# Mutating an antibody Fv against a thermonuclease family protein

The target was a thermonuclease family protein from Roseobacteraceae.

Target sequence: MVDGDTLWLGRIKVRLNGIDAPERGQPRFAAATRALRDVTRGQVVTRRLNGEKSYDRYIGSCFVGSVDVAAFVIASGNALDCARYSGGRYRSLETQEARRYITQAPYC

Starting Fv, with VH and VL each numbered sequentially: VH: QVQLVQSGAEVKKPGSSVKVSCKASGYSITESRYHWVRQAPGQGLEWIGYINPSYGSTEYNQNFKDKATITADESTNTAYMELSSLRSEDTAFYFCARGYFTLKYWGQGTTVTVSS VL: DIQLTQSPSSLSASVGDRVTMSCKSSQSLFREKLNIIFLAWYQQKPGKAPKLLIYWASRLQSGVPSRFSGSGSGTDFTLTISSLQPEDIATYYCHQSYDGFTFGGGTKLEIK

Predicted structure:
Amino acid sequence: MVDGDTLWLGRIKVRLNGIDAPERGQPRFAAATRALRDVTRGQVVTRRLNGEKSYDRYIGSCFVGSVDVAAFVIASGNALDCARYSGGRYRSLETQEARRYITQAPYC
Amino acid sequence: QVQLVQSGAEVKKPGSSVKVSCKASGYSITESRYHWVRQAPGQGLEWIGYINPSYGSTEYNQNFKDKATITADESTNTAYMELSSLRSEDTAFYFCARGYFTLKYWGQGTTVTVSS
Amino acid sequence: DIQLTQSPSSLSASVGDRVTMSCKSSQSLFREKLNIIFLAWYQQKPGKAPKLLIYWASRLQSGVPSRFSGSGSGTDFTLTISSLQPEDIATYYCHQSYDGFTFGGGTKLEIK
């Protein structure tokens, strides 16, 4: 696991599209990273890449069964929807405490 | 490995209060929610509430919001539950547990006995 | 408030039997946007903490024997033990985390 919106799948790194998680050096980085690890640990994770690459990361979505792991991380209070890239699809999953305490990245 | 170790058994008089501790090891308590669950003798499990120590936010079962106060101390990696105005019906086994939606890790439980 | 009703309240079966028990929710536990059913099953032996068996209605927790399975959608859920073992003597609780947190009343399982 890399952080709350990026994970290793085999030899590739996947950036979860449409999620805004705390970055390294920000408060709650460890909690967001743990939430992603906890939902994926010991599970078969499937991926749907959108064909884009950002530096050393492929961009896309990851699933445990039919569950979008980005949606789960947001619903647990560990990230915000990034509407510019999600179209708002995770907005209703945000918790009040995440909205209060997570500073959203300016590009969202 | 994740472990939750609770404080020892308590015997209290009616009208007093008790504070039960739940010390986490393995990783910081700021990395999840910490729940308290009650089990009266011979009865089922009853959720009391949780704290998210990262935010300091709490949620309570409505039946316990005037009875229980849940807190956390990040510096000691410990969650607490205080029960006030104890009555004999508060006699029960009390568990702490860790998780956002499901409770994967549990403490060993603490017996609180309220008797005159 | 979401109510969970478990049935039967107690159950007696022989080693090797297929055992089923039921949990019914007063409202749907399915969150469509997550594609998660917020229903879990716990096993509790006397004097011990509960142990998570099943989450998201049907996913087996790591380290839990494959004889345990969960099924159901919406409001009606079943825990199944395909071949009962002596160590499965326990009380089983369903639990919802859709809105607040609620345990069912439990099903006590005994070996006859």

All structures and binding effects described here were predicted by computation, and none was measured in a laboratory.

## Trial 1: VH Tyr55→Phe + VL Ile36→Met

VH Tyr55, in CDR-H2, lay against target Arg28, Gly77, Glu97 and Tyr101 and hydrogen-bonded to the Gly77 backbone. VL Ile36, in CDR-L1, touched target Val67 and Phe72.

The double mutant scored below the starting design, which remained the baseline, the best design so far. VL Met36 kept both contacts, but VH Phe55, lacking a hydroxyl, lost target Gly77. VL Leu34 also shifted from target Ala75 to Phe72. The missing hydrogen bond was a plausible cause, although neither mutation was isolated.

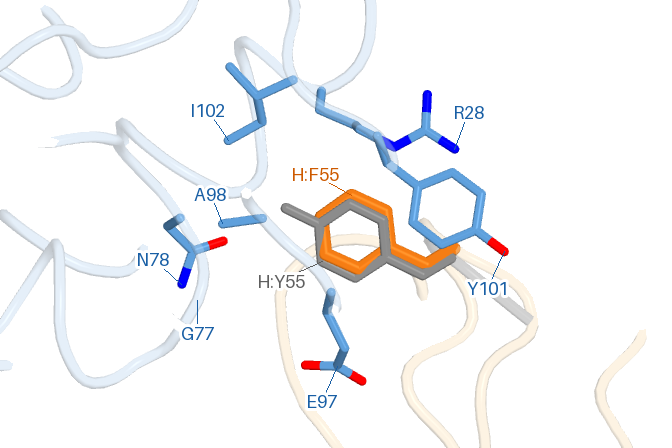
VH Tyr55→Phe near target Arg28, Gly77, Glu97 and Tyr101, with the old side chain gray, the new one orange and target residues blue. These views use one predicted model apiece and draw its polar contacts as dashes; only those that persist from model to model count as bonds in the text.

## Trial 2: VH Glu31→Pro

In CDR-H1, VH Glu31 rested against Ala30, Ala31 and Arg34 of a target helix, forming a salt bridge with the arginine.

Predicted affinity fell. Proline still touched both alanines but lost Arg34, and the salt bridge from VH Arg98 to target Asp38 also disappeared. The loss of these charge pairs probably explained the decline.

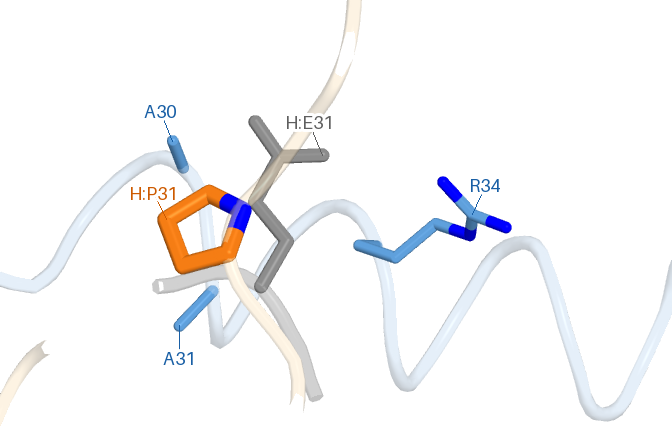
VH Glu31→Pro beside target Ala30, Ala31 and Arg34.

## Trial 3: VL Asn35→Ser

VL Asn35, in CDR-L1, hydrogen-bonded to both the backbone and side chain of Ser66 in a target loop.

The mutant scored about level with the baseline and was not kept. Serine touched target Ser66 without either bond, suggesting that those bonds added little net stability, as is common when water can substitute.

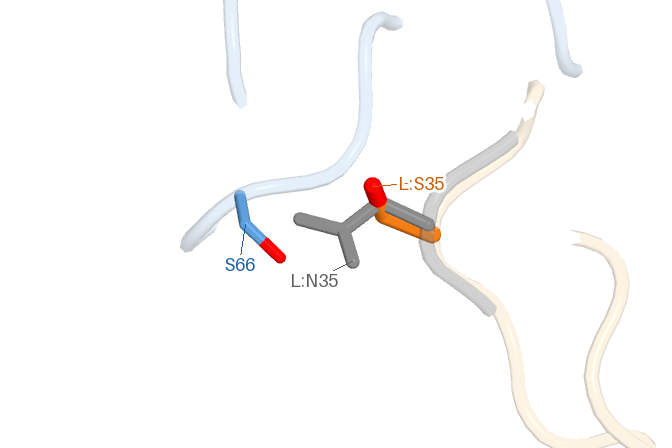
VL Asn35→Ser next to target Ser66.

## Trial 4: VL Arg59→Gln

From CDR-L2, VL Arg59 made a hydrogen bond to target Gln43, another loop residue.

This variant scored below the baseline. Glutamine, shorter and uncharged, still bonded to Gln43, so the contacts did not explain the drop.

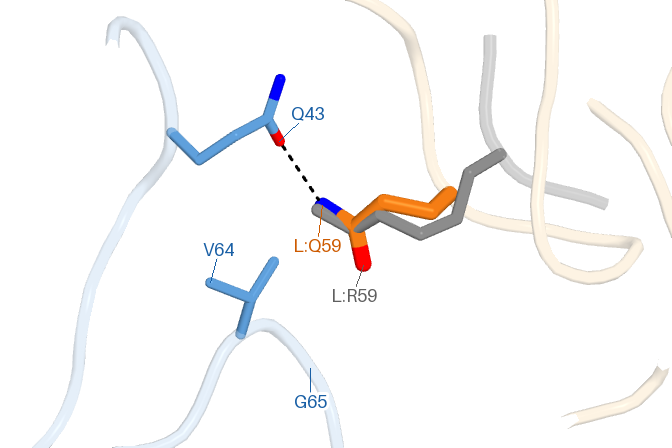
VL Arg59→Gln with target Gln43, Val64 and Gly65.

## Trial 5: VL Arg31→Lys

VL Arg31 sat in CDR-L1 without any lasting contact with the target.

Predicted affinity hardly moved, and the baseline stood. Lysine preserved the positive charge and likewise found no partner.

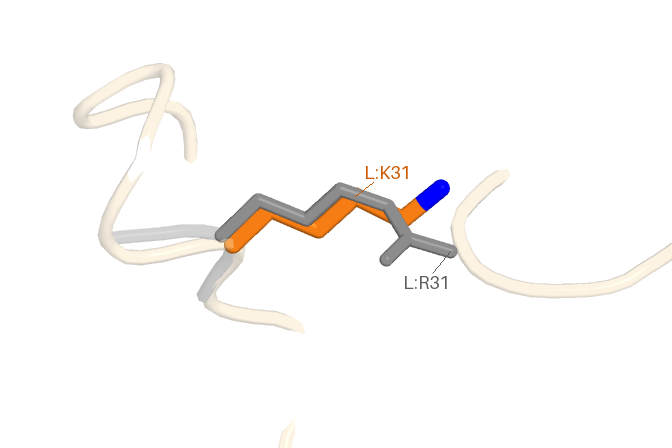
VL Arg31→Lys, with no target residue close enough to draw.

## Trial 6: VH Ser57→Ile + VL Arg59→Gly

VH Ser57, in CDR-H2, hydrogen-bonded to target Glu97, while VL Arg59 bonded to target Gln43.

The pair scored far below the baseline. No reliable binding geometry emerged, so new contacts could not be read. Isoleucine removed a hydroxyl and added bulk, while glycine may have loosened its loop; either could have contributed.

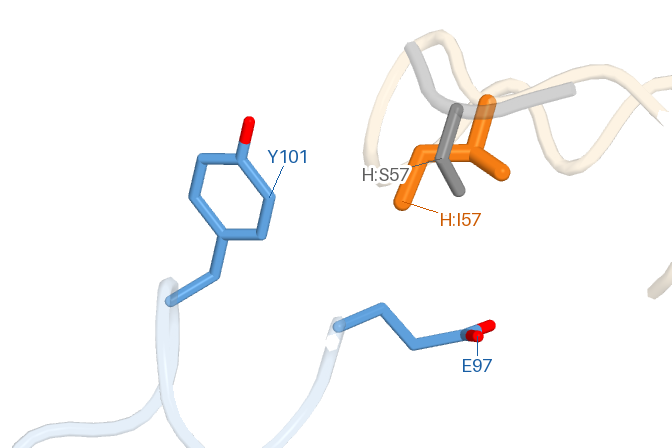
VH Ser57→Ile near target Glu97 and Tyr101.

## Trial 7: VH Tyr27→Leu + VH Tyr55→Asp

VH Tyr27, in CDR-H1, leaned on target Arg34. VH Tyr55 sat among target Arg28, Gly77, Glu97 and Tyr101.

Predicted affinity fell sharply, and the complex could not be modelled with confidence. Aspartate would replace a broad ring with a negative charge near target Glu97, a plausible penalty, but this trial alone could not separate the mutations.

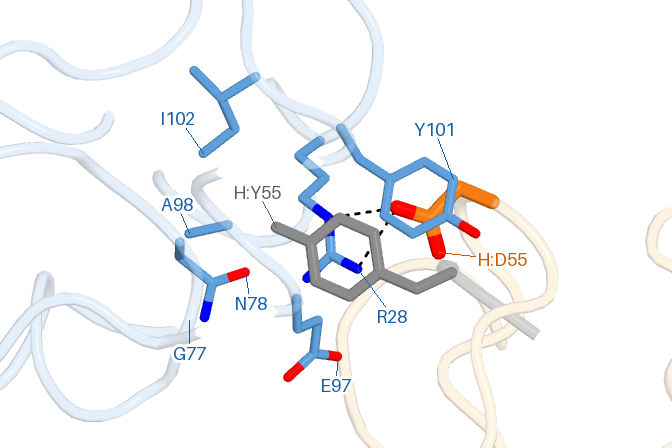
VH Tyr55→Asp among target Arg28, Gly77, Glu97 and Tyr101.

## Trial 8: VH Phe101→Tyr

The ring of VH Phe101, in CDR-H3, covered Phe72, Ala75 and Ser76 on a target helix.

Tyrosine scored about the same as the baseline and was not adopted. It still touched Phe72 and Ser76 and now hydrogen-bonded to the Ala75 backbone, while VL Arg59 gained contact with target Val64. The site apparently accepted either aromatic ring.

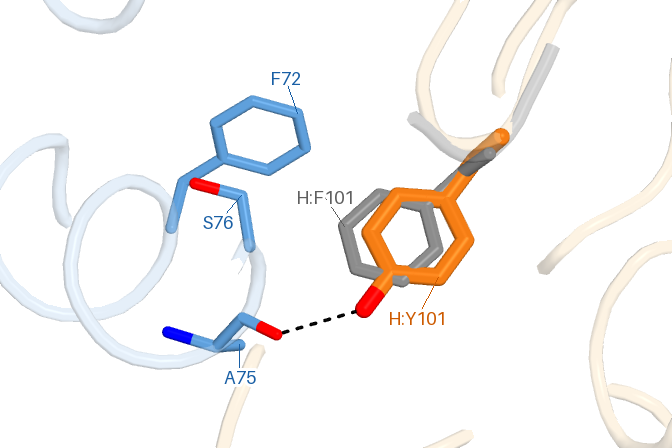
VH Phe101→Tyr against target Phe72, Ala75 and Ser76.

## Trial 9: VH Tyr27→Leu

VH Tyr27, the neighbor of target Arg34, was now mutated alone.

Predicted affinity was essentially unchanged, and the baseline kept tyrosine. Leucine also lay against Arg34, suggesting that nonpolar bulk sufficed. This pointed to VH Tyr55→Asp as the main source of the loss in trial 7.

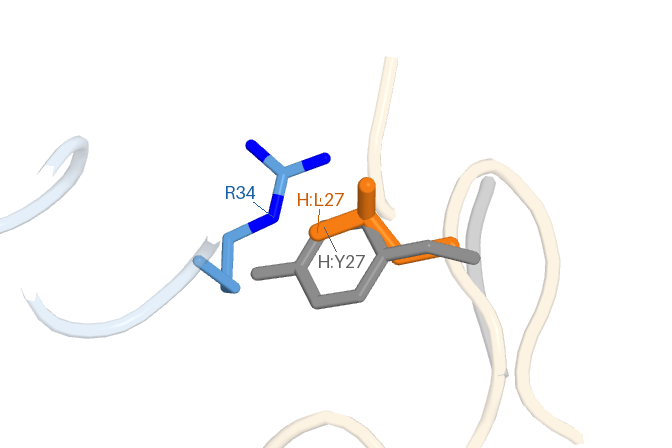
VH Tyr27→Leu beside target Arg34.

## Trial 10: VH Thr102→Ser

Although it belonged to CDR-H3, VH Thr102 made no persistent target contact.

The variant roughly tied with the baseline and was set aside. Serine made no such contact either, so the lost methyl group seemed unimportant.

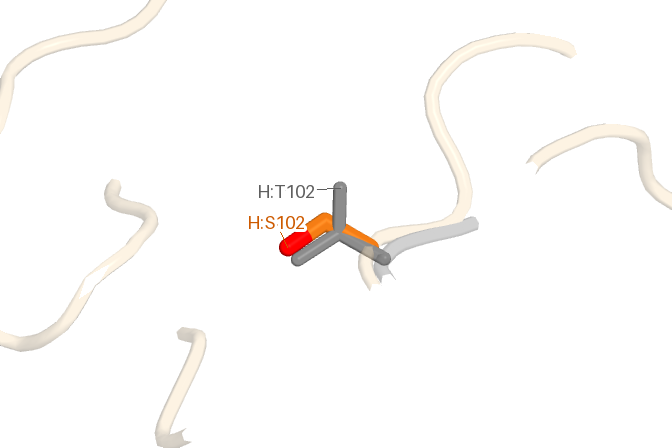
VH Thr102→Ser, with no target residue within drawing distance.

## Trial 11: VH Tyr50→Phe

VH Tyr50, in CDR-H2, only grazed target Glu97.

Removing its hydroxyl left predicted affinity about where it was, and the baseline was retained. Phenylalanine lost the marginal contact, which had presumably contributed little.

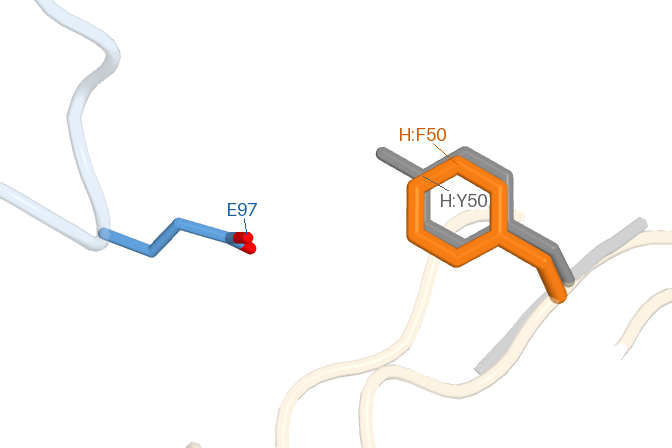
VH Tyr50→Phe near target Glu97.

## Trial 12: VL Arg31→Lys + VL Arg59→Ile

VL Arg31 had no stable target partner, whereas VL Arg59 hydrogen-bonded to target Gln43.

Predicted affinity rose, and both mutations entered the baseline. VL Lys31 remained unengaged and VL Ile59 only brushed target Gln43, but the backbone of VL Leu60 now bonded to that glutamine. VL Ile36 lost contact with target Phe72.

Because the lysine alone had been neutral, isoleucine was the likelier cause. Its branched side chain may have settled the loop into a shape favoring the backbone bond, which glutamine at this position had not produced.

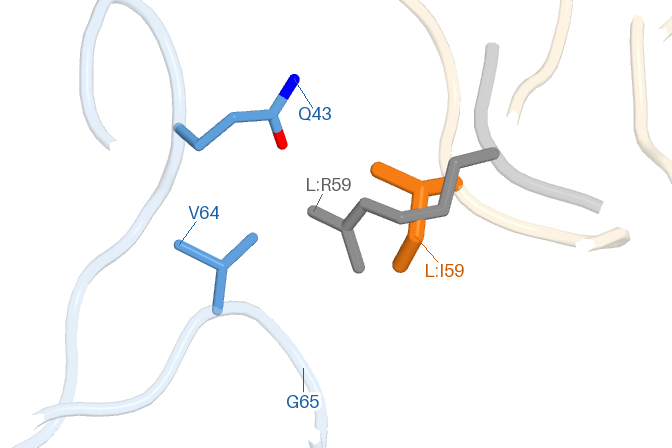
VL Arg59→Ile with target Gln43, Val64 and Gly65.

## Trial 13: VH Tyr27→Asp

In the new baseline, VH Tyr27 still rested on target Arg34.

The mutant scored below that baseline. Aspartate scarcely reached Arg34 and formed no salt bridge, and a new hydrogen bond from VH Tyr55 to target Arg28 did not compensate. Since leucine had been tolerated, this position seemed to need bulk against the arginine more than an opposite charge.

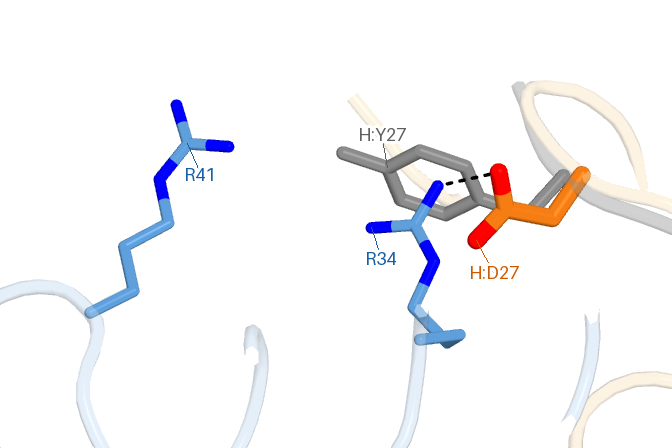
VH Tyr27→Asp near target Arg34 and Arg41.

## Trial 14: VH Ser57→Tyr

The small side chain of VH Ser57 hydrogen-bonded to Glu97 on a target helix.

Predicted affinity fell steeply. Yet tyrosine bonded to target Gln96 and touched Glu97, Arg100 and Tyr101. Target Glu97 also gained a salt bridge from VH Arg33 and a hydrogen bond from VH Asn52.

Elsewhere, VH Ser54 exchanged its backbone bond to target Arg28 for simple contact, VH Arg98 lost target Asp38, and VL Trp56 lost target Val64. These scattered losses suggested that the large ring displaced the whole Fv, outweighing its local gains.

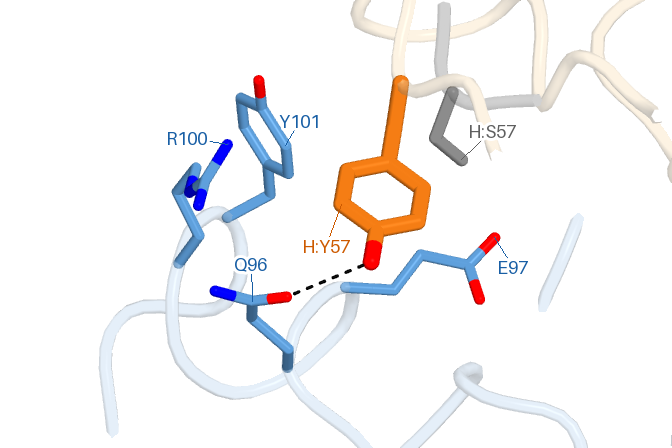
VH Ser57→Tyr among target Gln96, Glu97, Arg100 and Tyr101.

## Trial 15: VH Ser57→Ala + VL Asn35→Val

Both original residues made hydrogen bonds, VH Ser57 to target Glu97 and VL Asn35 to target Ser66.

The combination scored far below the baseline and gave no dependable structure. Alanine was unlikely to cause crowding, so the missing hydroxyl may have mattered. However, nonpolar valine might also have been unsuitable where serine had been tolerated, and the effects could not be separated.

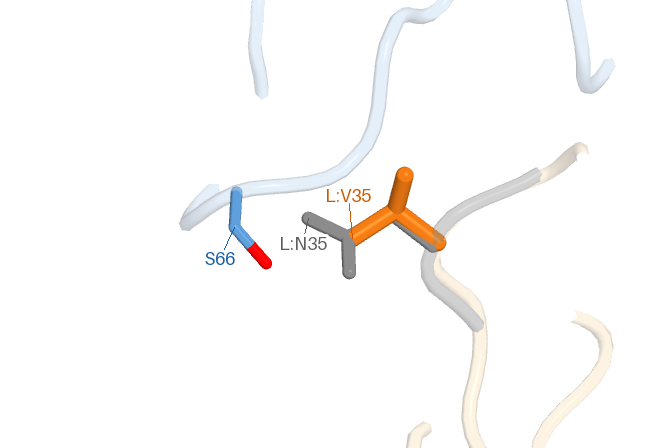
VL Asn35→Val next to target Ser66.

## Trial 16: VH Ser54→Asn

VH Ser54, in CDR-H2, held target Arg28 through a backbone hydrogen bond.

Asparagine scored above the baseline and was carried forward. It kept the backbone bond, added a side-chain hydrogen bond to Arg28 and lay against that residue. The longer amide probably reached a partner that the serine hydroxyl could not.

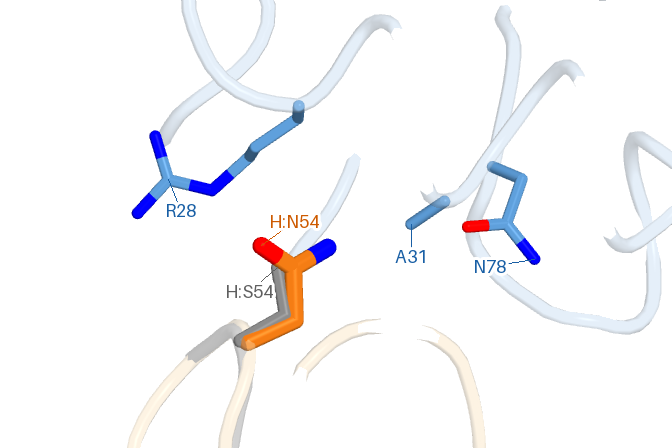
VH Ser54→Asn with target Arg28, Ala31 and Asn78.

## Trial 17: VH Asn52→Asp

Nearby in CDR-H2, VH Asn52 made only glancing contact with target Glu97.

Predicted affinity rose, and the mutation joined the baseline. Aspartate formed a salt bridge with target Arg28, although it also lay near the negative Glu97. VH Tyr100 gained a hydrogen bond to target Arg28, VH Asn54 traded its backbone bond to that arginine for a bond to the target Pro27 backbone, and VH Glu31 lost target Ala31. The tighter network around Arg28 probably outweighed the repulsion.

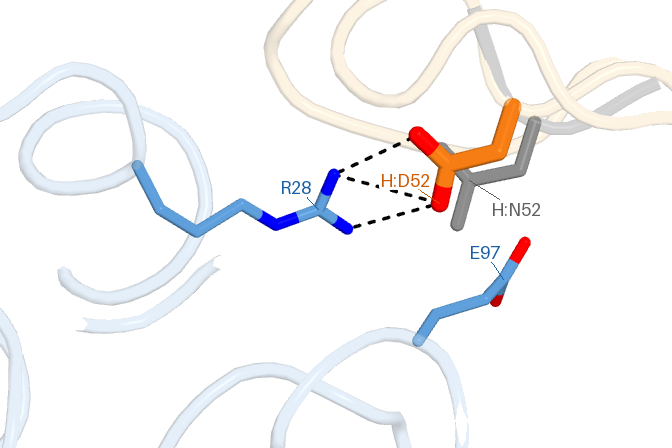
VH Asn52→Asp with target Arg28 and Glu97.

## Trial 18: VL Phe38→Tyr

VL Phe38, in CDR-L1, had no consistent contact with the target.

The mutant scored on a par with the baseline and was not kept. Tyrosine lightly touched target Ala75 and Leu93, while VL Leu34 lost Ala75. VH Glu31 regained target Ala31, and VH Ser57 settled against target Glu97. These small shifts apparently balanced out.

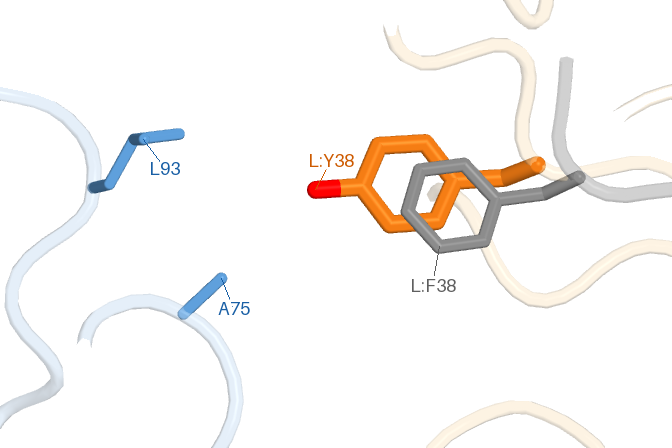
VL Phe38→Tyr near target Ala75 and Leu93.

## VH Asn52→Asp + VH Ser54→Asn + VL Arg31→Lys + VL Arg59→Ile

The best design was the baseline established in trial 17. With these four mutations it scored far above the starting Fv, and its interface was predicted with confidence.

Final sequence: VH: QVQLVQSGAEVKKPGSSVKVSCKASGYSITESRYHWVRQAPGQGLEWIGYIDPNYGSTEYNQNFKDKATITADESTNTAYMELSSLRSEDTAFYFCARGYFTLKYWGQGTTVTVSS VL: DIQLTQSPSSLSASVGDRVTMSCKSSQSLFKEKLNIIFLAWYQQKPGKAPKLLIYWASILQSGVPSRFSGSGSGTDFTLTISSLQPEDIATYYCHQSYDGFTFGGGTKLEIK

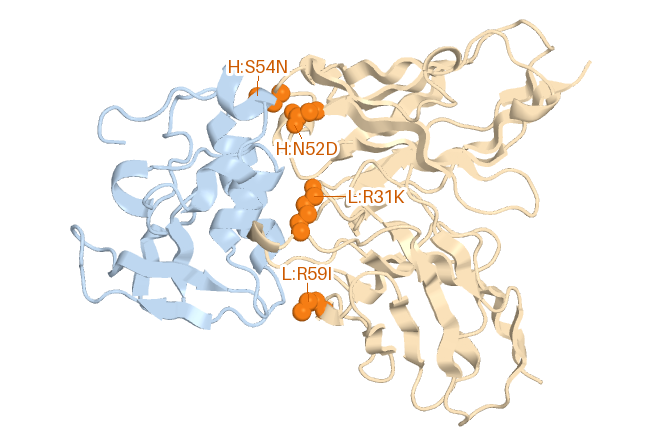
The whole final complex, with the target pale blue, the binder pale orange and side chains that differ from the start as orange spheres.

## What this target wants from a binder

The predictions favored a polar cluster around target Arg28: a carboxylate at VH 52 and an amide at VH 54, supported by VH Tyr100. Beside it, they favored tyrosine at VH 55, offering both a ring and a bond to the target Gly77 backbone, and a small hydroxyl side chain at VH 57, which joined VH Arg33 in holding target Glu97. Target Arg34 was best served by glutamate at VH 31 and tyrosine or leucine at VH 27, with VH Arg98 paired to nearby target Asp38.

Hydrophobic residues covered the nonpolar surface around target Val67, Phe72 and Ala75. These were phenylalanine or tyrosine at VH 101, along with VL Leu34, Ile36 and Trp56, whose individual contributions were not tested. At VL 59, isoleucine was preferred, with the adjacent backbone bonding to target Gln43.

The predictions argued against proline at VH 31, aspartate at VH 27 and probably VH 55, glutamine at VL 59, and a large ring at VH 57. Every variant lacking VH Ser57 scored far lower, although only the tyrosine was tested alone. Overall, they favored adding partners for target Arg28 while leaving the existing salt bridges and nonpolar contacts largely intact.